Changing a nanobody against a bacterial nucleotidyl transferase domain

The target is a bacterial polymerase nucleotidyl transferase domain-containing protein: MDKEMLDTINQYKKNLEALGIRAKKIIIYGSYASGNARTDSDLDLLVLSNDLKNMDLWERLCILGRARLGIKRPMEILGMTEEEYETEHGFSFIRDEVKAKGIEII

The starting binder is this nanobody, numbered sequentially rather than by an antibody scheme: QLQLVESGGGLVQAGGSLRLSCTASGSVYHMGWFRQGPGKEREFVAYISRSQTNRYYADSVKGRFTISRDNAKNTLYLQMNSLKSEDTAVYYCAALDRRPYGHEVWGKGTRVTVSS

Modelled complex:
Amino acid sequence: MDKEMLDTINQYKKNLEALGIRAKKIIIYGSYASGNARTDSDLDLLVLSNDLKNMDLWERLCILGRARLGIKRPMEILGMTEEEYETEHGFSFIRDEVKAKGIEII
Amino acid sequence: QLQLVESGGGLVQAGGSLRLSCTASGSVYHMGWFRQGPGKEREFVAYISRSQTNRYYADSVKGRFTISRDNAKNTLYLQMNSLKSEDTAVYYCAALDRRPYGHEVWGKGTRVTVSS
């Protein structure tokens, strides 16, 4: 992971905190985690935060999207609580892409 | 400011199909469809990410509705098959504005009426 990407994720984390979302973990997945990223690839992040507990999918997408303020890098951000993350079973995106291949930043 | 315009609503017989469209006046991030039936609260129908790799559907529409988008045209679609009377609603397009980032924008809606 290069320094520019880490700086980007740290800035995103600060933006989340300014919106009241405290990230317990931020996990890189997708092409950047597998080493197949191109220069135009999105940085795919999964944010784990219990501050998302009372938000539905769309509310989470809205606030996680707002946290991109000031960041030029293309990003796609999903969010869930730690409990939601830990209770995934069977064949799923979380098991196969995030847990198996993801790179935890914090 | 970012504007969303829905089209394609109308009257259709139960079991029939309709395709809804929503055109954004500028670049958008994530997009989705919501609906509000008579006397009900607005409910989520479907979501598609900007990259188009993540799609989610409400349980009541899974297998019958398909969400898609054309990023070059800033257009969102909802293909609705096997329509039921309970699908009668005003359907709203929603999007996250890419600039200013993450601001939620809604269309005015398009009416779908499913008759027996």

Every structure and every effect on binding below is a computational prediction, not a measurement.

Q: The first template is the starting design. Its Y47 lies against target W58 and L61, and its S51 hydrogen-bonds to target E76 through both backbone and side chain. What does Y47->F + S51->P do to the strength of the complex?

A: It is predicted to weaken it, and no reliable pose emerges. Phenylalanine lacks tyrosine's hydroxyl, while proline lacks serine's hydroxyl and backbone NH, so either change could be responsible.

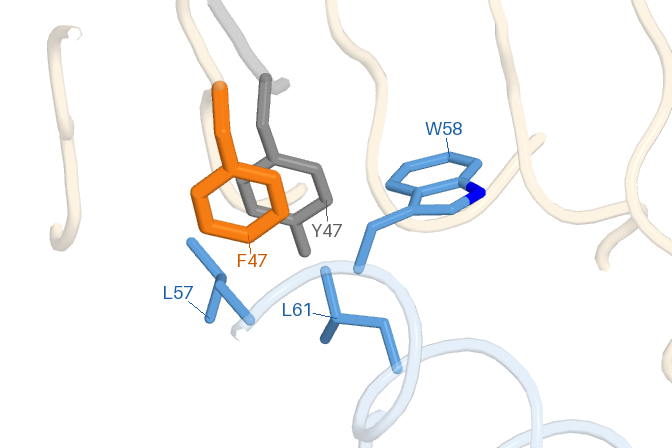
Y47->F beside target L57, W58 and L61, with the old side chain gray, the new one orange and target residues blue. Dashes in these pictures mark polar contacts in a single prediction; the text goes by what most predictions agree on, which may be fewer bonds.

Q: Y47->Q alone puts an amide in place of the ring on target W58 and L61. Would you keep this mutant or drop it?

A: Drop it; predicted binding suffers, and the binder's placement becomes uncertain. A flexible, polar glutamine probably covers those hydrophobic side chains less well than a ring.

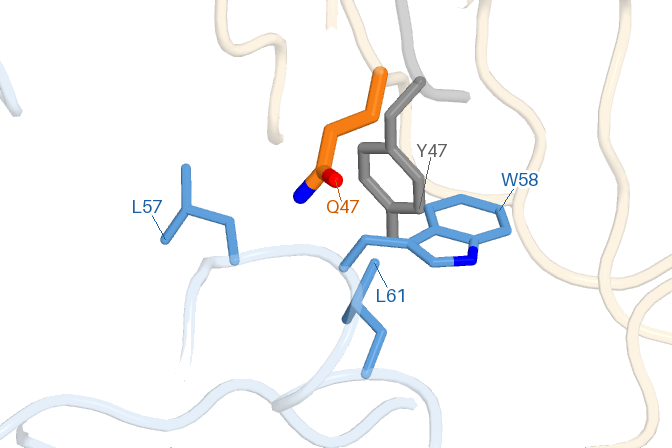
Y47->Q with target L57, W58 and L61.

Q: Binder T53 only grazes target E76. Does T53->S favour binding or disfavour it?

A: Neither, the prediction suggests. Serine grazes E76 too, so the missing methyl seems unimportant. Binder Y29 gains packing and a backbone hydrogen bond on target E76 without evident benefit, and the template stands.

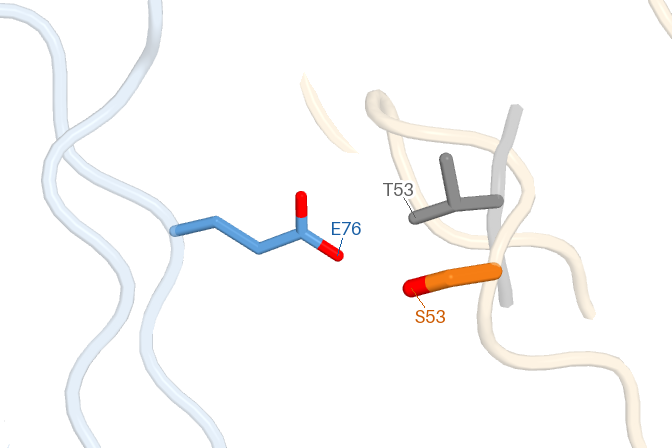
T53->S next to target E76.

Q: Binder Y29 rests on target R68 and hydrogen-bonds to the backbone of target M75, while binder H30 meets target E76. What does Y29->S + H30->N do to the complex's strength?

A: Nothing notable is predicted, so neither change stays. S29 has no lasting contact, and N30 only brushes the target. Binder S49 and S51 lose hydrogen bonds to E76, but binder N54 reaches target F93, and binder R98 bonds to target D42 and R68. Gains may offset losses.

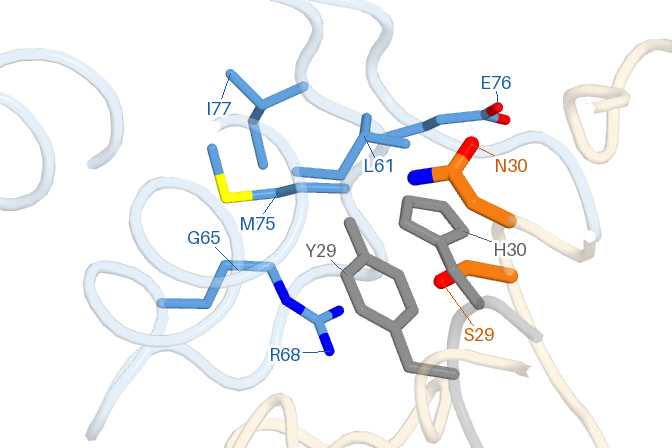
Y29->S + H30->N among target L61, R68, M75, E76 and I77.

Q: Binder L96 nestles against target W58, L61 and C62. Would you keep L96->V or drop it?

A: Either way; computed binding hardly shifts, and the template retains leucine. The shorter valine holds only W58, perhaps the contact that matters most. New contacts from binder Y29 to the target's E76 backbone and from binder N54 to target F93 may also compensate.

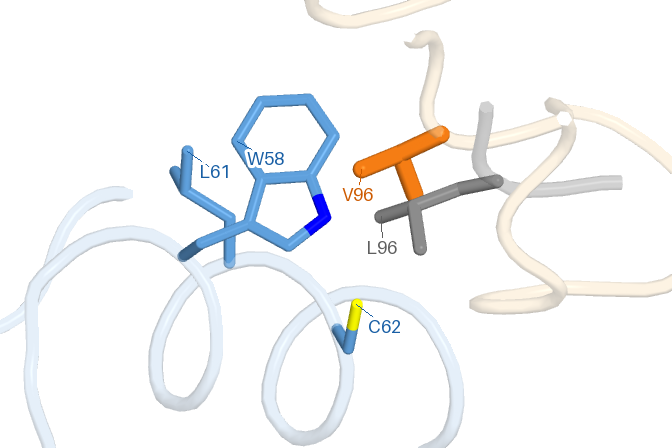
L96->V with target W58, L61 and C62.

Q: H30->Y puts a larger ring where the binder leans on target E76. Does it favour binding or disfavour it?

A: Neither, as modelled, so histidine stays. Y30 lies against target W58 and L61 and hydrogen-bonds to the target's I77 backbone, while binder E104 gains a salt bridge to target R66. The contacts do not explain why this brings no advantage.

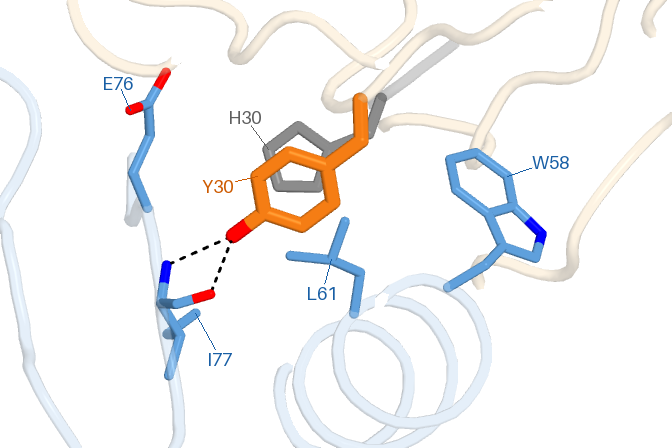
H30->Y near target W58, L61, E76 and I77.

Q: Binder Y56 touches target L57, and binder Y101 touches target L69. How does Y56->E + Y101->R affect the strength of the complex?

A: Predicted strength is about the same, and the template is unchanged. E56 still meets L57, probably through its methylene groups, while R101 only skims target R66 and L69. Added contacts from binder Y29 to target M75, E76 and I77 may make up the difference.

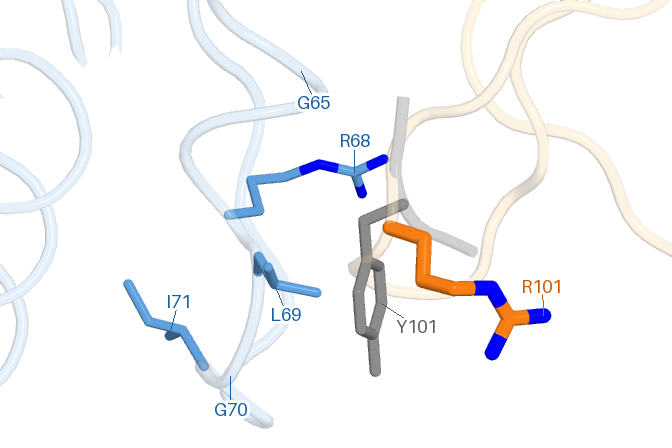
Y101->R near target G65, R68, L69 and I71.

Q: The small binder residue A94 sits against target W58. Would you keep A94->W or drop it?

A: Drop it; predicted binding suffers badly, with no dependable pose. Alanine's methyl already reaches W58, so a bulky indole probably claims space that the target's own tryptophan needs.

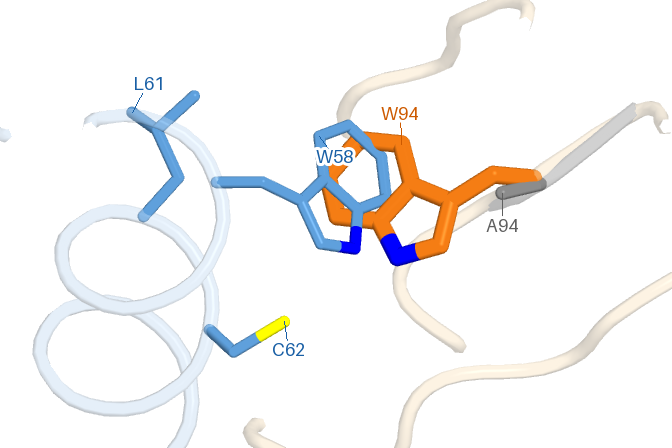
A94->W laid onto the template's pose, with target W58, L61 and C62.

Q: Binder Y47 covers target W58 and L61, whereas binder H103 has no consistent target contact. Does Y47->D + H103->G favour binding or disfavour it?

A: It disfavours it in the prediction, leaving the pose unresolved. A short, charged aspartate against hydrophobic side chains is the likely problem, though glycine could also loosen the binder's loop.

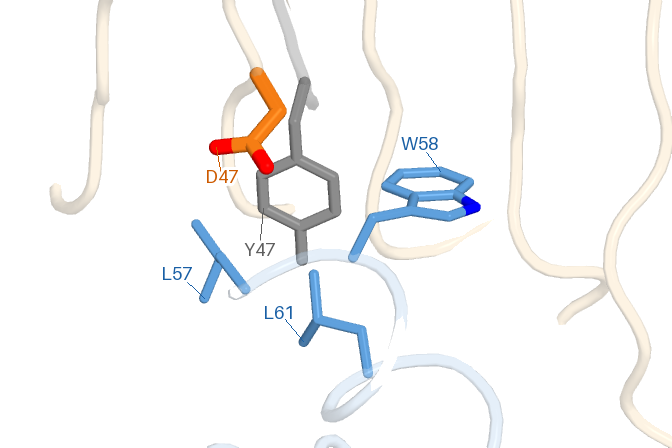
Y47->D with target L57, W58 and L61.

Q: Binder Y29 engages target R68 and M75, and binder A95 lightly touches target W58. What does Y29->I + A95->N do to the complex's strength?

A: It is predicted to weaken it greatly, and no trustworthy contacts can be read. Position 29 tolerates serine in an earlier pair, so suspicion falls on the larger, polar N95 near W58, but neither change is tested alone.

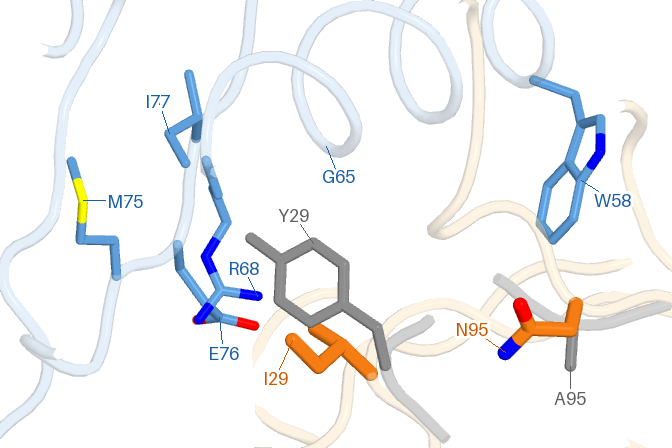
Y29->I + A95->N laid onto the template's pose, with target W58, R68, M75 and E76.

Q: Binder N54 makes only glancing contact with the target's Y29, E76 and L78. Would you keep N54->I or drop it?

A: Keep it; predicted binding improves, and this mutant becomes the template. I54 settles against target L78 and F93, hydrophobic neighbours that probably suit it better than an amide. Elsewhere, binder Y29 meets target M75, binder H30 bonds to the target's I77 backbone, and binder R98 pairs with target D42. Binder S49 and S51 lose hydrogen bonds to E76.

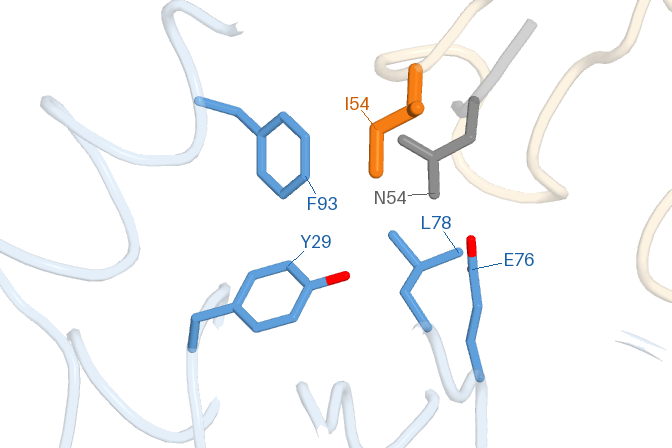
N54->I among the target's Y29, E76, L78 and F93.

Q: In this template, binder E104 rests against target C62. Does E104->T favour binding or disfavour it?

A: It favours it, by the computation, and joins the template. T104 both packs against target W58 and hydrogen-bonds to it, so a compact side chain with a methyl and a hydroxyl plausibly fits better than a long, charged one. At target R68, binder Y101 gains packing while binder R98 loses a backbone hydrogen bond.

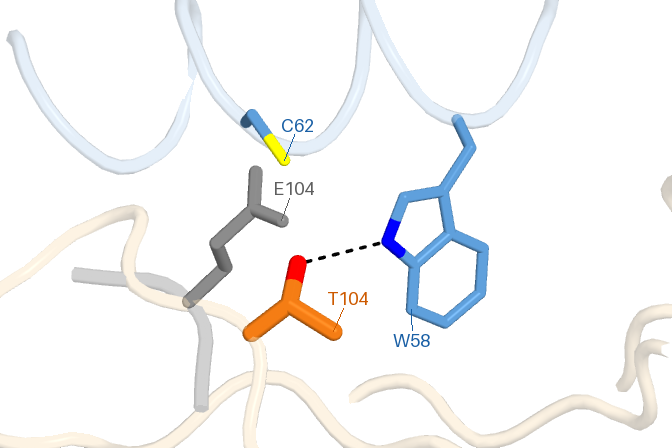
E104->T beside target W58 and C62.

Q: Binder S49 now scarcely reaches target E76, and binder Y101 lies on target R68 and L69. What does S49->N + Y101->F do to the strength of the complex?

A: It is predicted to strengthen it, and both changes carry forward. N49 presses against E76 and hydrogen-bonds to it, F101 retains R68, and binder I54 slips off target L78. Asparagine's longer reach is an appealing explanation, but the credit cannot be divided.

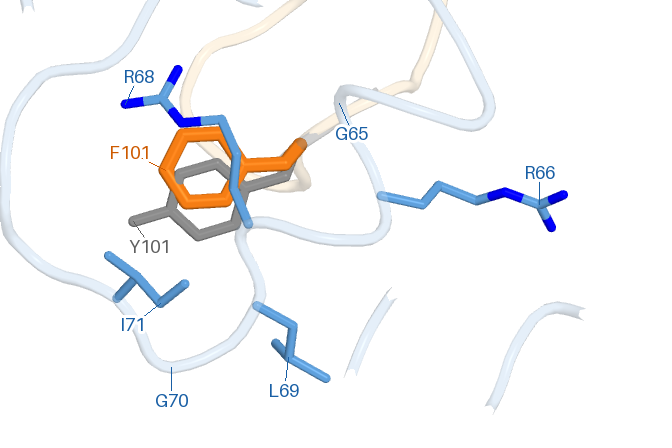
Y101->F near target R66, R68, L69 and I71.

Q: Binder T104 holds target W58 through packing and a hydrogen bond. Would you keep T104->Y or drop it?

A: Drop it; computed binding falls sharply. Y104 touches target W58 and C62 and bonds to the C62 backbone, and binder H30 and D97 gain contacts. Yet the hydrogen bond to W58 disappears, binder L96 leaves target W58 and L61, and binder Y56 leaves target L57. The large ring may prise the hydrophobic centre apart.

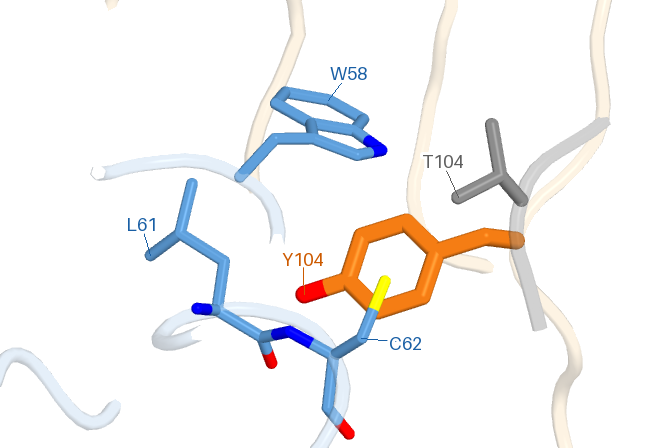
T104->Y with target W58, L61 and C62.

Q: Binder G32 is just within reach of target W58, and binder F101 leans on target R68. Does G32->V + F101->Y favour binding or disfavour it?

A: It disfavours it, as modelled, and is set aside. V32 contacts W58, and Y101 shifts to target L69. Binder Y29 and H30 gain bonds to the target's backbone, but binder Y47 loses W58 and binder N49 loses target E76. Valine may crowd the interface, although the restored tyrosine could contribute.

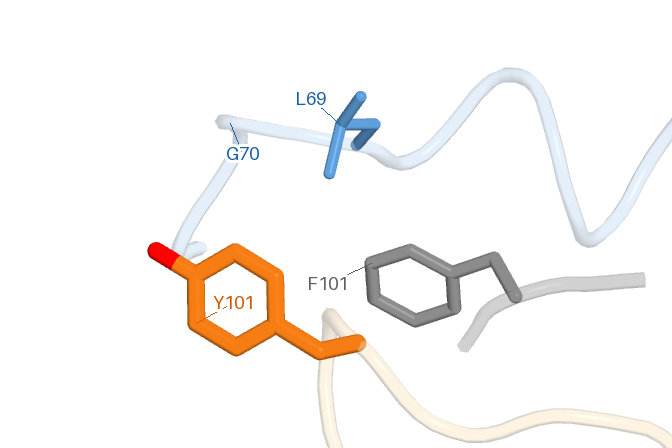
F101->Y with target L69 and G70, the template laid onto the mutant's pose.

Q: Binder I54 currently sits against target F93. What does I54->W do to the complex's strength?

A: Nothing notable in the prediction, so isoleucine remains. Tryptophan spreads over target L57, L78, F91 and F93, and binder Y47, S51 and T53 add contacts. Hydrophobic character seems to be what counts here, with no further reward for size.

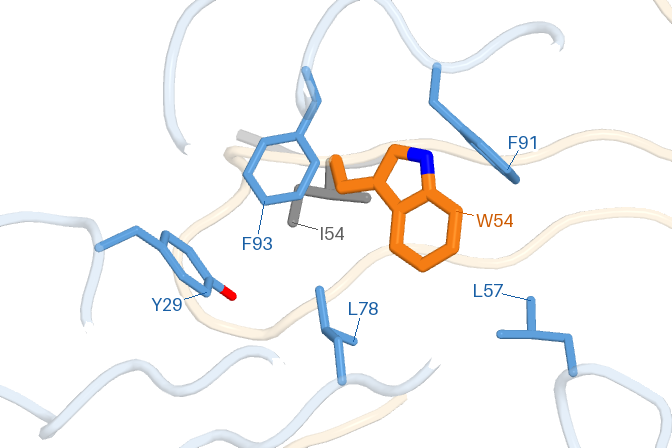
I54->W among the target's Y29, L57, L78, F91 and F93.

Q: Binder Y29 now hydrogen-bonds to target D42 and lies against target D42, M75 and E76, while binder R55 has no stable target contact. Would you keep Y29->G + R55->T or drop it?

A: Keep it; binding is expected to improve, making this the template. G29 has no persistent contact, T55 merely brushes target F91, and binder I54 regains target L78. Either change might let the binder seat more comfortably, but the contacts offer little explanation.

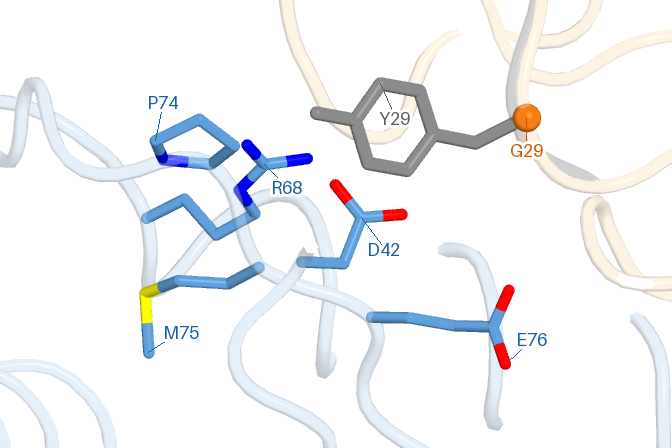
Y29->G near target D42, R68, M75 and E76.

Q: Binder Y47 now spans target L57, W58 and L61. Does Y47->F, on its own, favour binding or disfavour it?

A: It is predicted to disfavour it, so tyrosine stays. F47 keeps L57 and L61 but trades W58 for target L78, and binder S51 gains a hydrogen bond to target E76. Tyrosine's hydroxyl shows no bond to the target, but may help position the ring.

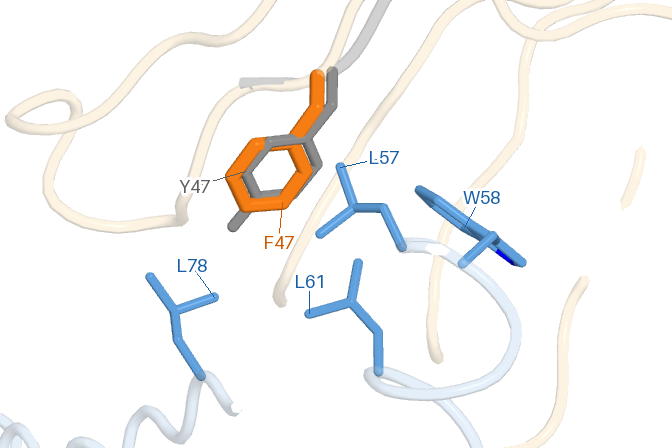
Y47->F with target L57, W58, L61 and L78.

Q: Binder Y56 lies against target L57 and F91. What does Y56->I do to the strength of the complex?

A: Predicted strength holds about level, and the template stands. I56 keeps only L57, which, as with glutamate earlier, seems sufficient. Binder Y47 also loses target W58 here, so that loss alone probably does not explain the cost of Y47->F.

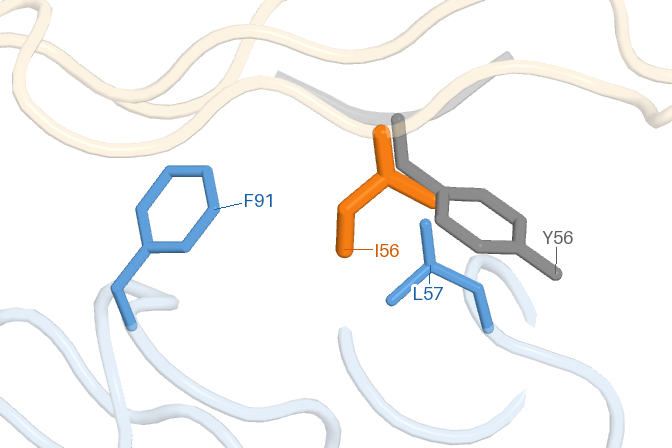
Y56->I beside target L57 and F91.

The best design carries Y29->G + S49->N + N54->I + R55->T + Y101->F + E104->T. It is predicted to bind far better than the start, with a confidently modelled interface.

Its sequence is: QLQLVESGGGLVQAGGSLRLSCTASGSVGHMGWFRQGPGKEREFVAYINRSQTITYYADSVKGRFTISRDNAKNTLYLQMNSLKSEDTAVYYCAALDRRPFGHTVWGKGTRVTVSS

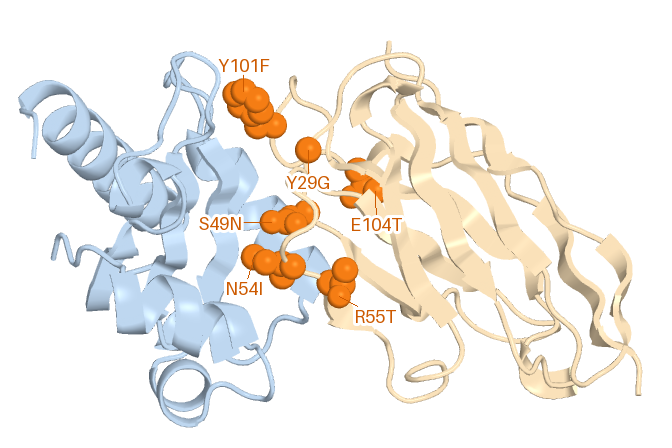
The whole final complex, with the target pale blue, the binder pale orange and side chains that differ from the start as orange spheres.

The predictions favour a binder that fits closely around the target's helical patch of L57, W58, L61 and C62. Binder F34, F44, Y47, A94 and L96 supply the packing. Tyrosine is preferred at 47, a small side chain at 94, leucine or valine at 96, and a compact threonine that bonds to target W58 at 104.

Around that centre, they favour a hydrophobic residue at binder position 54, facing target L78 and F93. Polar contacts come from binder N49 and the R50 backbone to target E76, and from R50's salt bridge to target D42. Binder F101 rests on target R68, though its benefit is not separated from that of N49. Binder positions 30, 53 and 56 tolerate the alternatives tried, and 29 needs no ring.

The predictions argue against replacing binder Y47 and against large aromatics at 94 or 104. Binder P51, V32 and N95 are also suspect, though each appears only in a pair. Near target W58, a snug fit seems to count for more than added bulk.